The binder covered a stretch of β-sheet on holo-[acyl-carrier-protein] synthase from Sphingomonadales, a surface where exposed isoleucines, leucines and methionines lay among polar and charged side chains, with a loop and neighboring helices alongside.

Target sequence: MLIGIGADILQIERFRRSLARFGRGYLEEVFSEEELARSRVAANLTEASFYARAFCAKEACAKALGTGIDETVDWYDISVDQSTSPATITLSGGAITRLAALTPTGFQSVISLDLGSKNGLAQACVMISVVQTGQ

Starting sequence of the 83-residue minibinder: DDELEAIKKELEKLLEKGEYEKAASYAMKEIFTLLSEFADKFIDEVDDEDDEEEILDKFKKIIDKITQELLEFVQEFEEEQAQ

Computed backbone of the complex, before any changes:
Amino acid sequence: MLIGIGADILQIERFRRSLARFGRGYLEEVFSEEELARSRVAANLTEASFYARAFCAKEACAKALGTGIDETVDWYDISVDQSTSPATITLSGGAITRLAALTPTGFQSVISLDLGSKNGLAQACVMISVVQTGQ
Amino acid sequence: DDELEAIKKELEKLLEKGEYEKAASYAMKEIFTLLSEFADKFIDEVDDEDDEEEILDKFKKIIDKITQELLEFVQEFEEEQAQ
């Protein structure tokens, strides 16, 4: 049973310029220390591409939750892990509370992420579905 | 526009067969394909940096509308079968 889809796309170069101008503080507004500690080597991406993709995935996920990034669902509530293929999302705080509100009793939620980049654009699509527990 | 209707036709076929998981996966993959197709056109058609931001913003609104429309299409079908 499908309960949410969200998608986003953004310019990596614009993200790179902001990162160059504002430095690590720019990343700290969006990414937790755990996320910042993750290795980019496994993903084989530039710094700008790596974080632009993660930013895009957070936006897509927030849209799939039906809220976007707001007072209830914050950037830190959506953690993106690109160290594996496929990349994964883990929710906490307000995001996991929102997901629980969308999930019927007796079901468990499944979050799927398509993540990539093409021609200087980062792109993401997030799907949220539920399956009966114990199937 | 034509791509959206083609996506809906394929979704309908899957949903009529009761292939709900496959229908959801198909929708997700087709949305990602639309993003990729836009990226191809974006590099070819946009030279002006000021126009780039405007064109991208318009596309984001279009893709948000498409994603919502496909979500509602699948959900309505699933709700009808649950009744």

All structures here were computed, so every effect on binding is a prediction and not a measurement.

At the start, binder helix 2 lay along the target's S112–M127 segment, while helix 3 followed the target from M1 to Q11 and reached its R14, R17 and K63. Each mutant was made from, and compared with, the best design so far, called the parent.

The A24T+M28T+D64E mutant, modelled with the target, was seemingly a weaker binder. In helix 2, M28 had spread across target S112–D114 and C125–M127, whereas the short threonine reached only D114 and M127. T24 still touched target M127, but in helix 3, E64 lost the salt bridge to target K63. Either loss could have mattered.

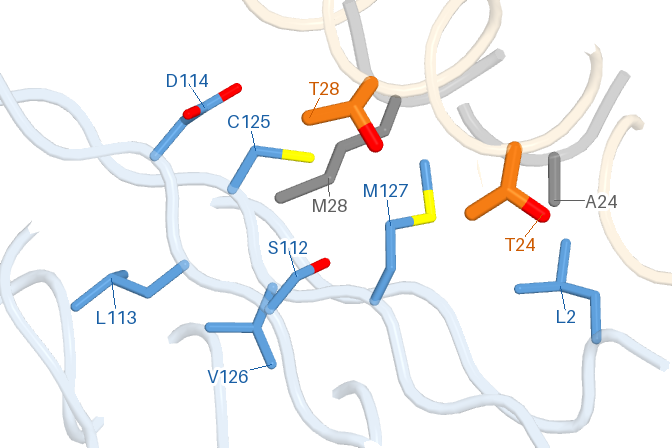
M28T and A24T near target D114, C125 and M127, with old side chains gray, new ones orange and target residues blue. The close-ups each come from a single predicted structure, whose polar contacts are dashed; some don't hold up in repeat predictions, and the text doesn't count them.

Against the target, K29M+E49Q was predicted to perform on a par with the parent, which was kept. Binder K29 had only grazed target D114, and E49 had formed a salt bridge with target R17. Neither replacement held a lasting contact, suggesting that this charge pair was dispensable.

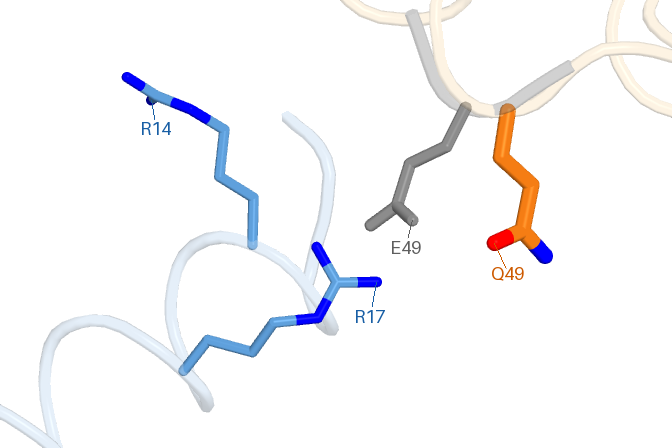
E49Q with target R14 and R17.

Following L56F+E78R, the modelled complex was less stable. In helix 3, F56 added target L121 to its I9–Q11 contacts, and R78 moved a hydrogen bond from the backbone of target L2 to that of I3. Meanwhile, binder F32 lost target L115 and A124, so the larger side chains may have disturbed the seating of helix 2.

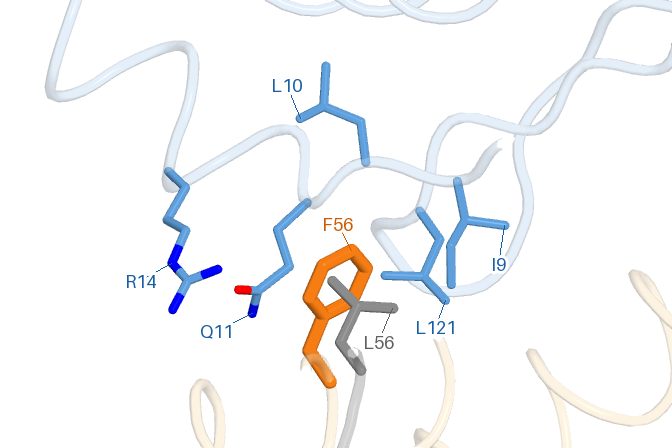
L56F among target I9, L10, Q11 and L121.

As a result of A24F+S36D+E53Y, predicted affinity was neither gained nor lost. F24 reached beyond target M127 to M1, L2 and S129, while D36 kept the hydrogen bond to target Q123 and also met K118. Y53 rested against target R14 but, being uncharged, gave up the salt bridge. Gains and losses may have cancelled, and the parent stayed.

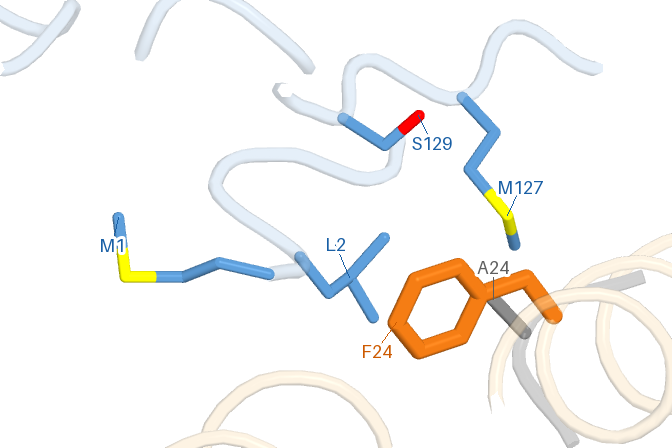
A24F beside target M1, L2, M127 and S129.

For A39P+L56F, the computed verdict was strongly destabilizing for binding. Binder A39 had touched target K118 and made a backbone hydrogen bond to N119; proline did neither and met L121 instead. F56 traded target L10 for L121. Proline lacks the amide hydrogen that helices rely on and plausibly distorted helix 2, although L56F may have shared the blame.

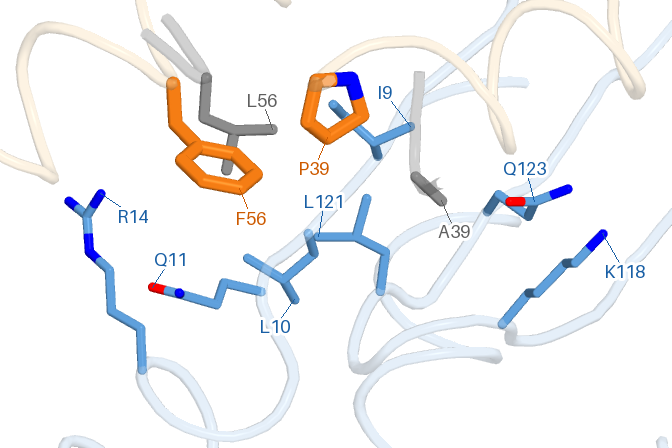
L56F and A39P with target I9, Q11, K118 and L121.

Modelled in the complex, M28P+T67I+L71Q appeared to be a far weaker binder. P28 retained only target M127 from methionine's broad footprint. I67 extended from target I5 to G6 and A7, but Q71 gave up target L2 and I3 while hydrogen bonding to the I5 backbone. A helical proline and a polar group on a greasy patch were both plausible culprits.

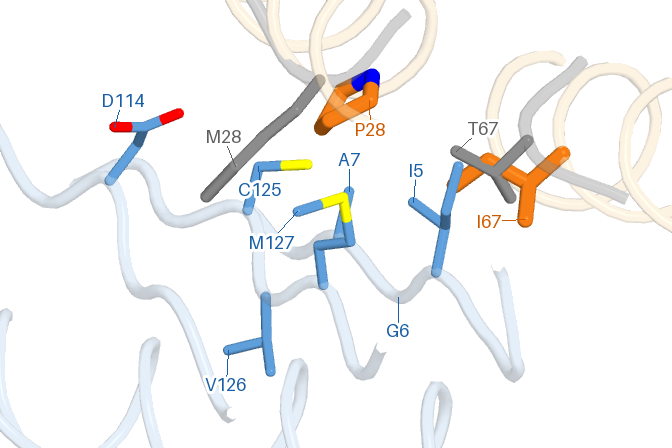
M28P and T67I with target I5, A7, C125 and M127.

The S36D+I62E form was predicted to outperform the parent, and replaced it. D36 preserved the hydrogen bond to target Q123 and took over from binder D40 in leaning against target K118, whose positive charge should suit an aspartate. Position 62 had no steady target contact before or after. S36D had also appeared in a neutral mutant, so the credit could not go to it alone.

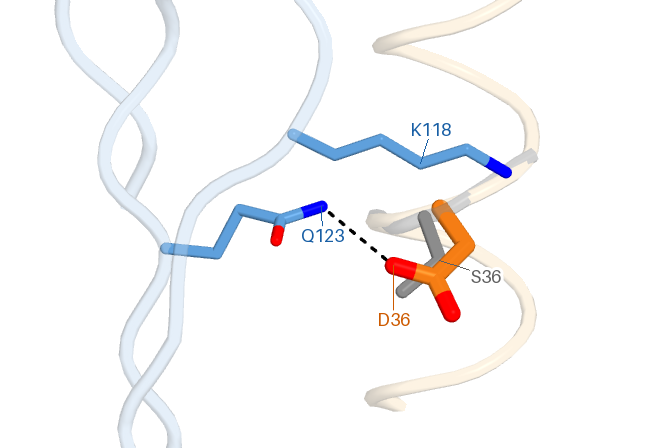
S36D beside target K118 and Q123.

After A24L+F59V, the computed complex was about as stable as the new parent's, and neither swap was kept. L24 reached target L2, where alanine had only brushed M127. Binder position 59 skimmed target I9 with either side chain, so there was apparently little to lose there.

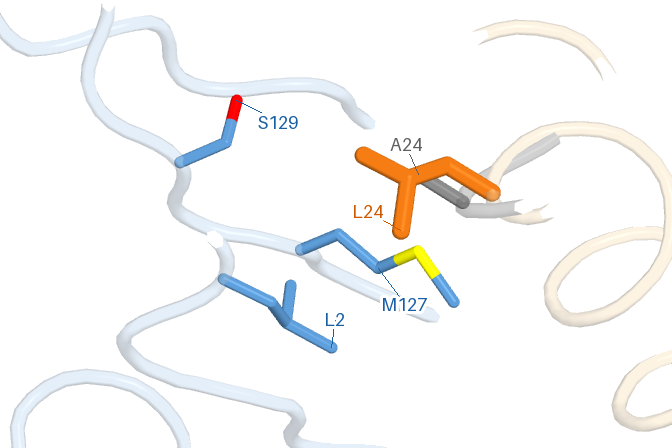
A24L near target L2, M127 and S129.

With A24K+F32M+K60R, predicted affinity was gained, and this mutant became the parent. The long K24 hydrogen bonded to target S112 and S129. Flexible M32 kept phenylalanine's contacts with target D114, L115, Q123 and A124 and added C125. R60 still lay against target I9, now with a hydrogen bond to its backbone and a salt bridge to D8, a double role that suits arginine's broad guanidinium group. Any of the three could have contributed.

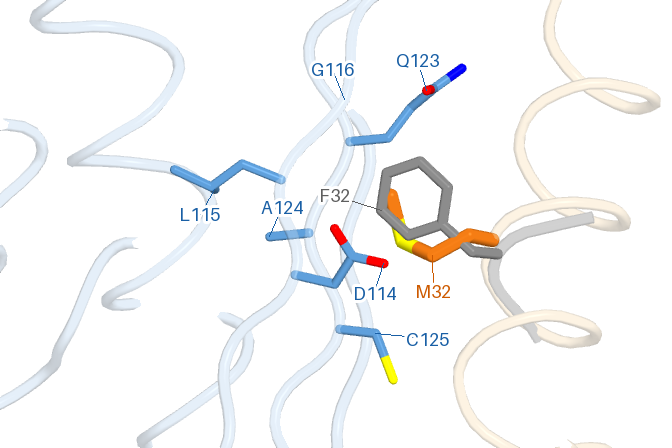
F32M among target D114, L115, Q123, A124 and C125.

The predicted verdict on Y20F+E78Q was neutral for binding, leaving the parent in place. F20 settled against target M1, L2 and S129, where tyrosine had made no stable contact, yet brought no evident benefit. Q78 matched glutamate in touching target M1 and bonding to the L2 backbone, a job that needs no charge.

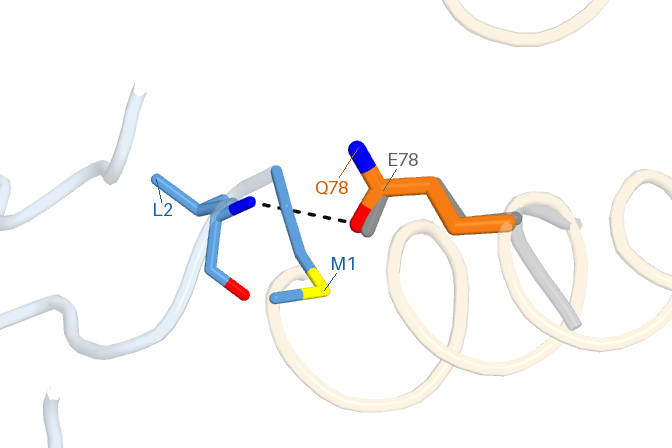
E78Q with target M1 and L2.

The modelled L35A+F38L+F77V mutant seemed no different as a binder and was set aside. A35 kept both its contact and its backbone hydrogen bond with target Q123. Binder F38 had scarcely reached target I9, and position 77 stayed off the interface, which probably explained why smaller side chains were tolerated.

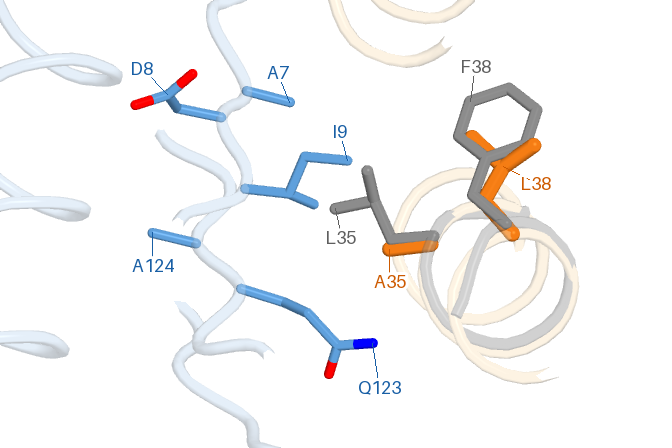
L35A and F38L near target I9, Q123 and A124.

Against the target, Y20F+A27L was computed to do about as well as the parent, and was not carried forward. L27 turned a glancing touch on target M127 into steady packing, to no apparent advantage. This time F20 found no lasting partner, so its earlier contacts looked unreliable.

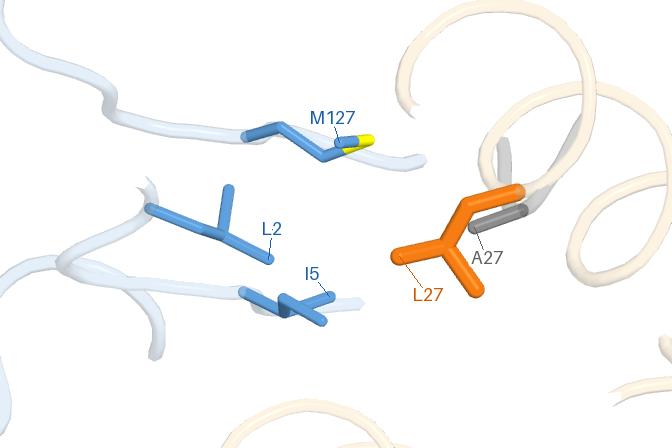
A27L near target L2, I5 and M127.

Following M28T+I63L, the complex was predicted to be about equally stable, and the parent remained. T28 held only target D114, losing S112, C125 and M127, while binder L63 touched target D8 as well as A7. The contacts did not readily explain this tolerance, but M28 was evidently not indispensable in this background.

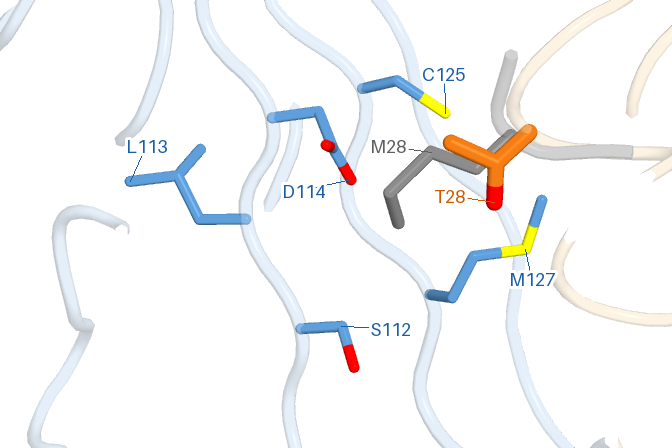
M28T with target S112, D114, C125 and M127.

Y20F+I63L brought neither gain nor loss in expected affinity and was not adopted. F20 again met target M1, L2 and S129, and L63 again added target D8. A wider footprint did not by itself make a better design.

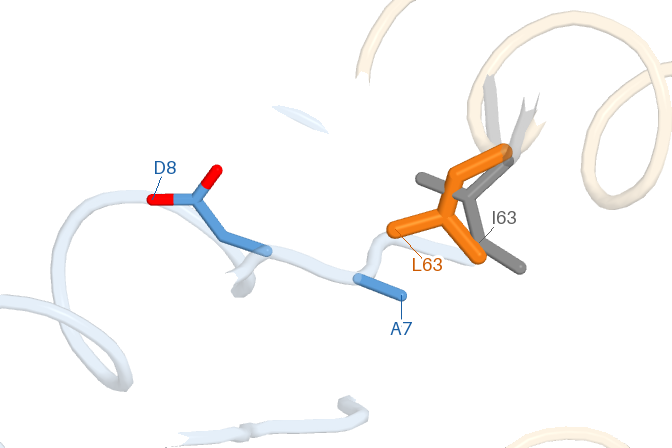
I63L beside target A7 and D8.

For E53D+E78Q, the computed effect on binding was neutral, so the parent stood. The shorter D53 kept the salt bridge to target R14, though it no longer packed against that residue or hydrogen bonded to target Q11. Q78 again preserved glutamate's contacts. These conservative swaps seemed to retain what mattered.

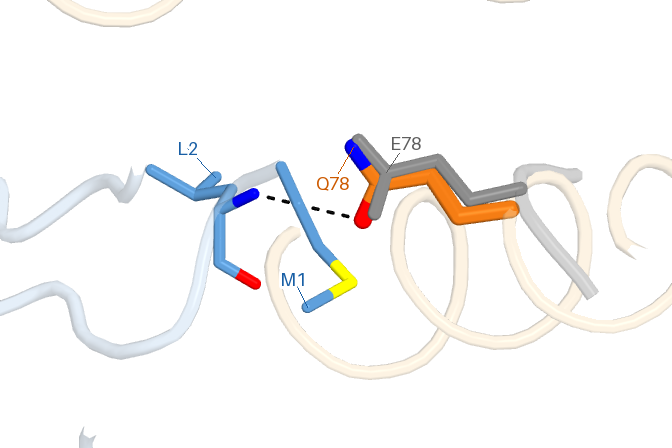
E78Q alongside target M1 and L2.

The F42M+R60S+E78R mutant, modelled with the target, seemed a weaker binder. M42 kept target L121 but lost Q11. Serine at binder position 60 was apparently too short to hold target D8 and I9, and R78 lost the bond to the target's L2 backbone, hardly reaching M1. With three sites eroded together, no single swap could be blamed.

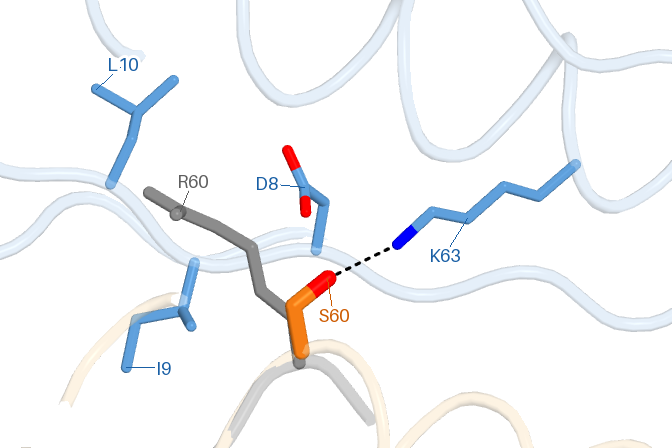
R60S near target D8, I9 and K63.

The best design overall therefore carried A24K+F32M+S36D+K60R+I62E. It was predicted to bind better than the start, with a confidently modelled interface.

Final sequence: DDELEAIKKELEKLLEKGEYEKAKSYAMKEIMTLLDEFADKFIDEVDDEDDEEEILDKFRKEIDKITQELLEFVQEFEEEQAQ

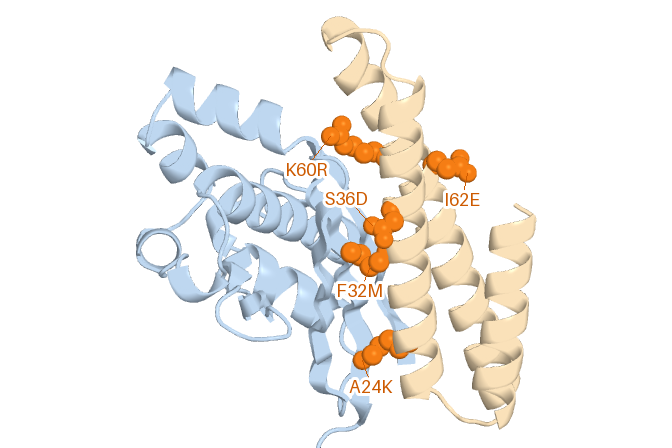
The final complex, with the target pale blue, the binder pale orange and side chains changed from the start as orange spheres.

The predictions favored two intact helices laying nonpolar side chains on the sheet. In helix 2, M28, I31 and M32 gathered around target C125, and F42 covered target L121. In helix 3, L56 met target Q11 and L121, while I63, T67, L71 and V74 tracked the target strand from A7 back to L2.

Around that core, they favored matched polar partners: a long hydrogen bond donor at binder 24 for target S112 and S129, arginine at 60 for target D8 and the I9 backbone, and acids at 36 and 40 near target K118. Acids at binder 53 and 64 paired with target R14 and K63, and either glutamate or glutamine at 78 served the target's L2 backbone. Extra nonpolar contact from binder 20, 24 or 27 brought no clear reward. Although no swap was tested alone, the predictions argued most strongly against proline in helix 2, and also cautioned against phenylalanine at 56, arginine at 78, a short side chain at 60 and a polar one at 71.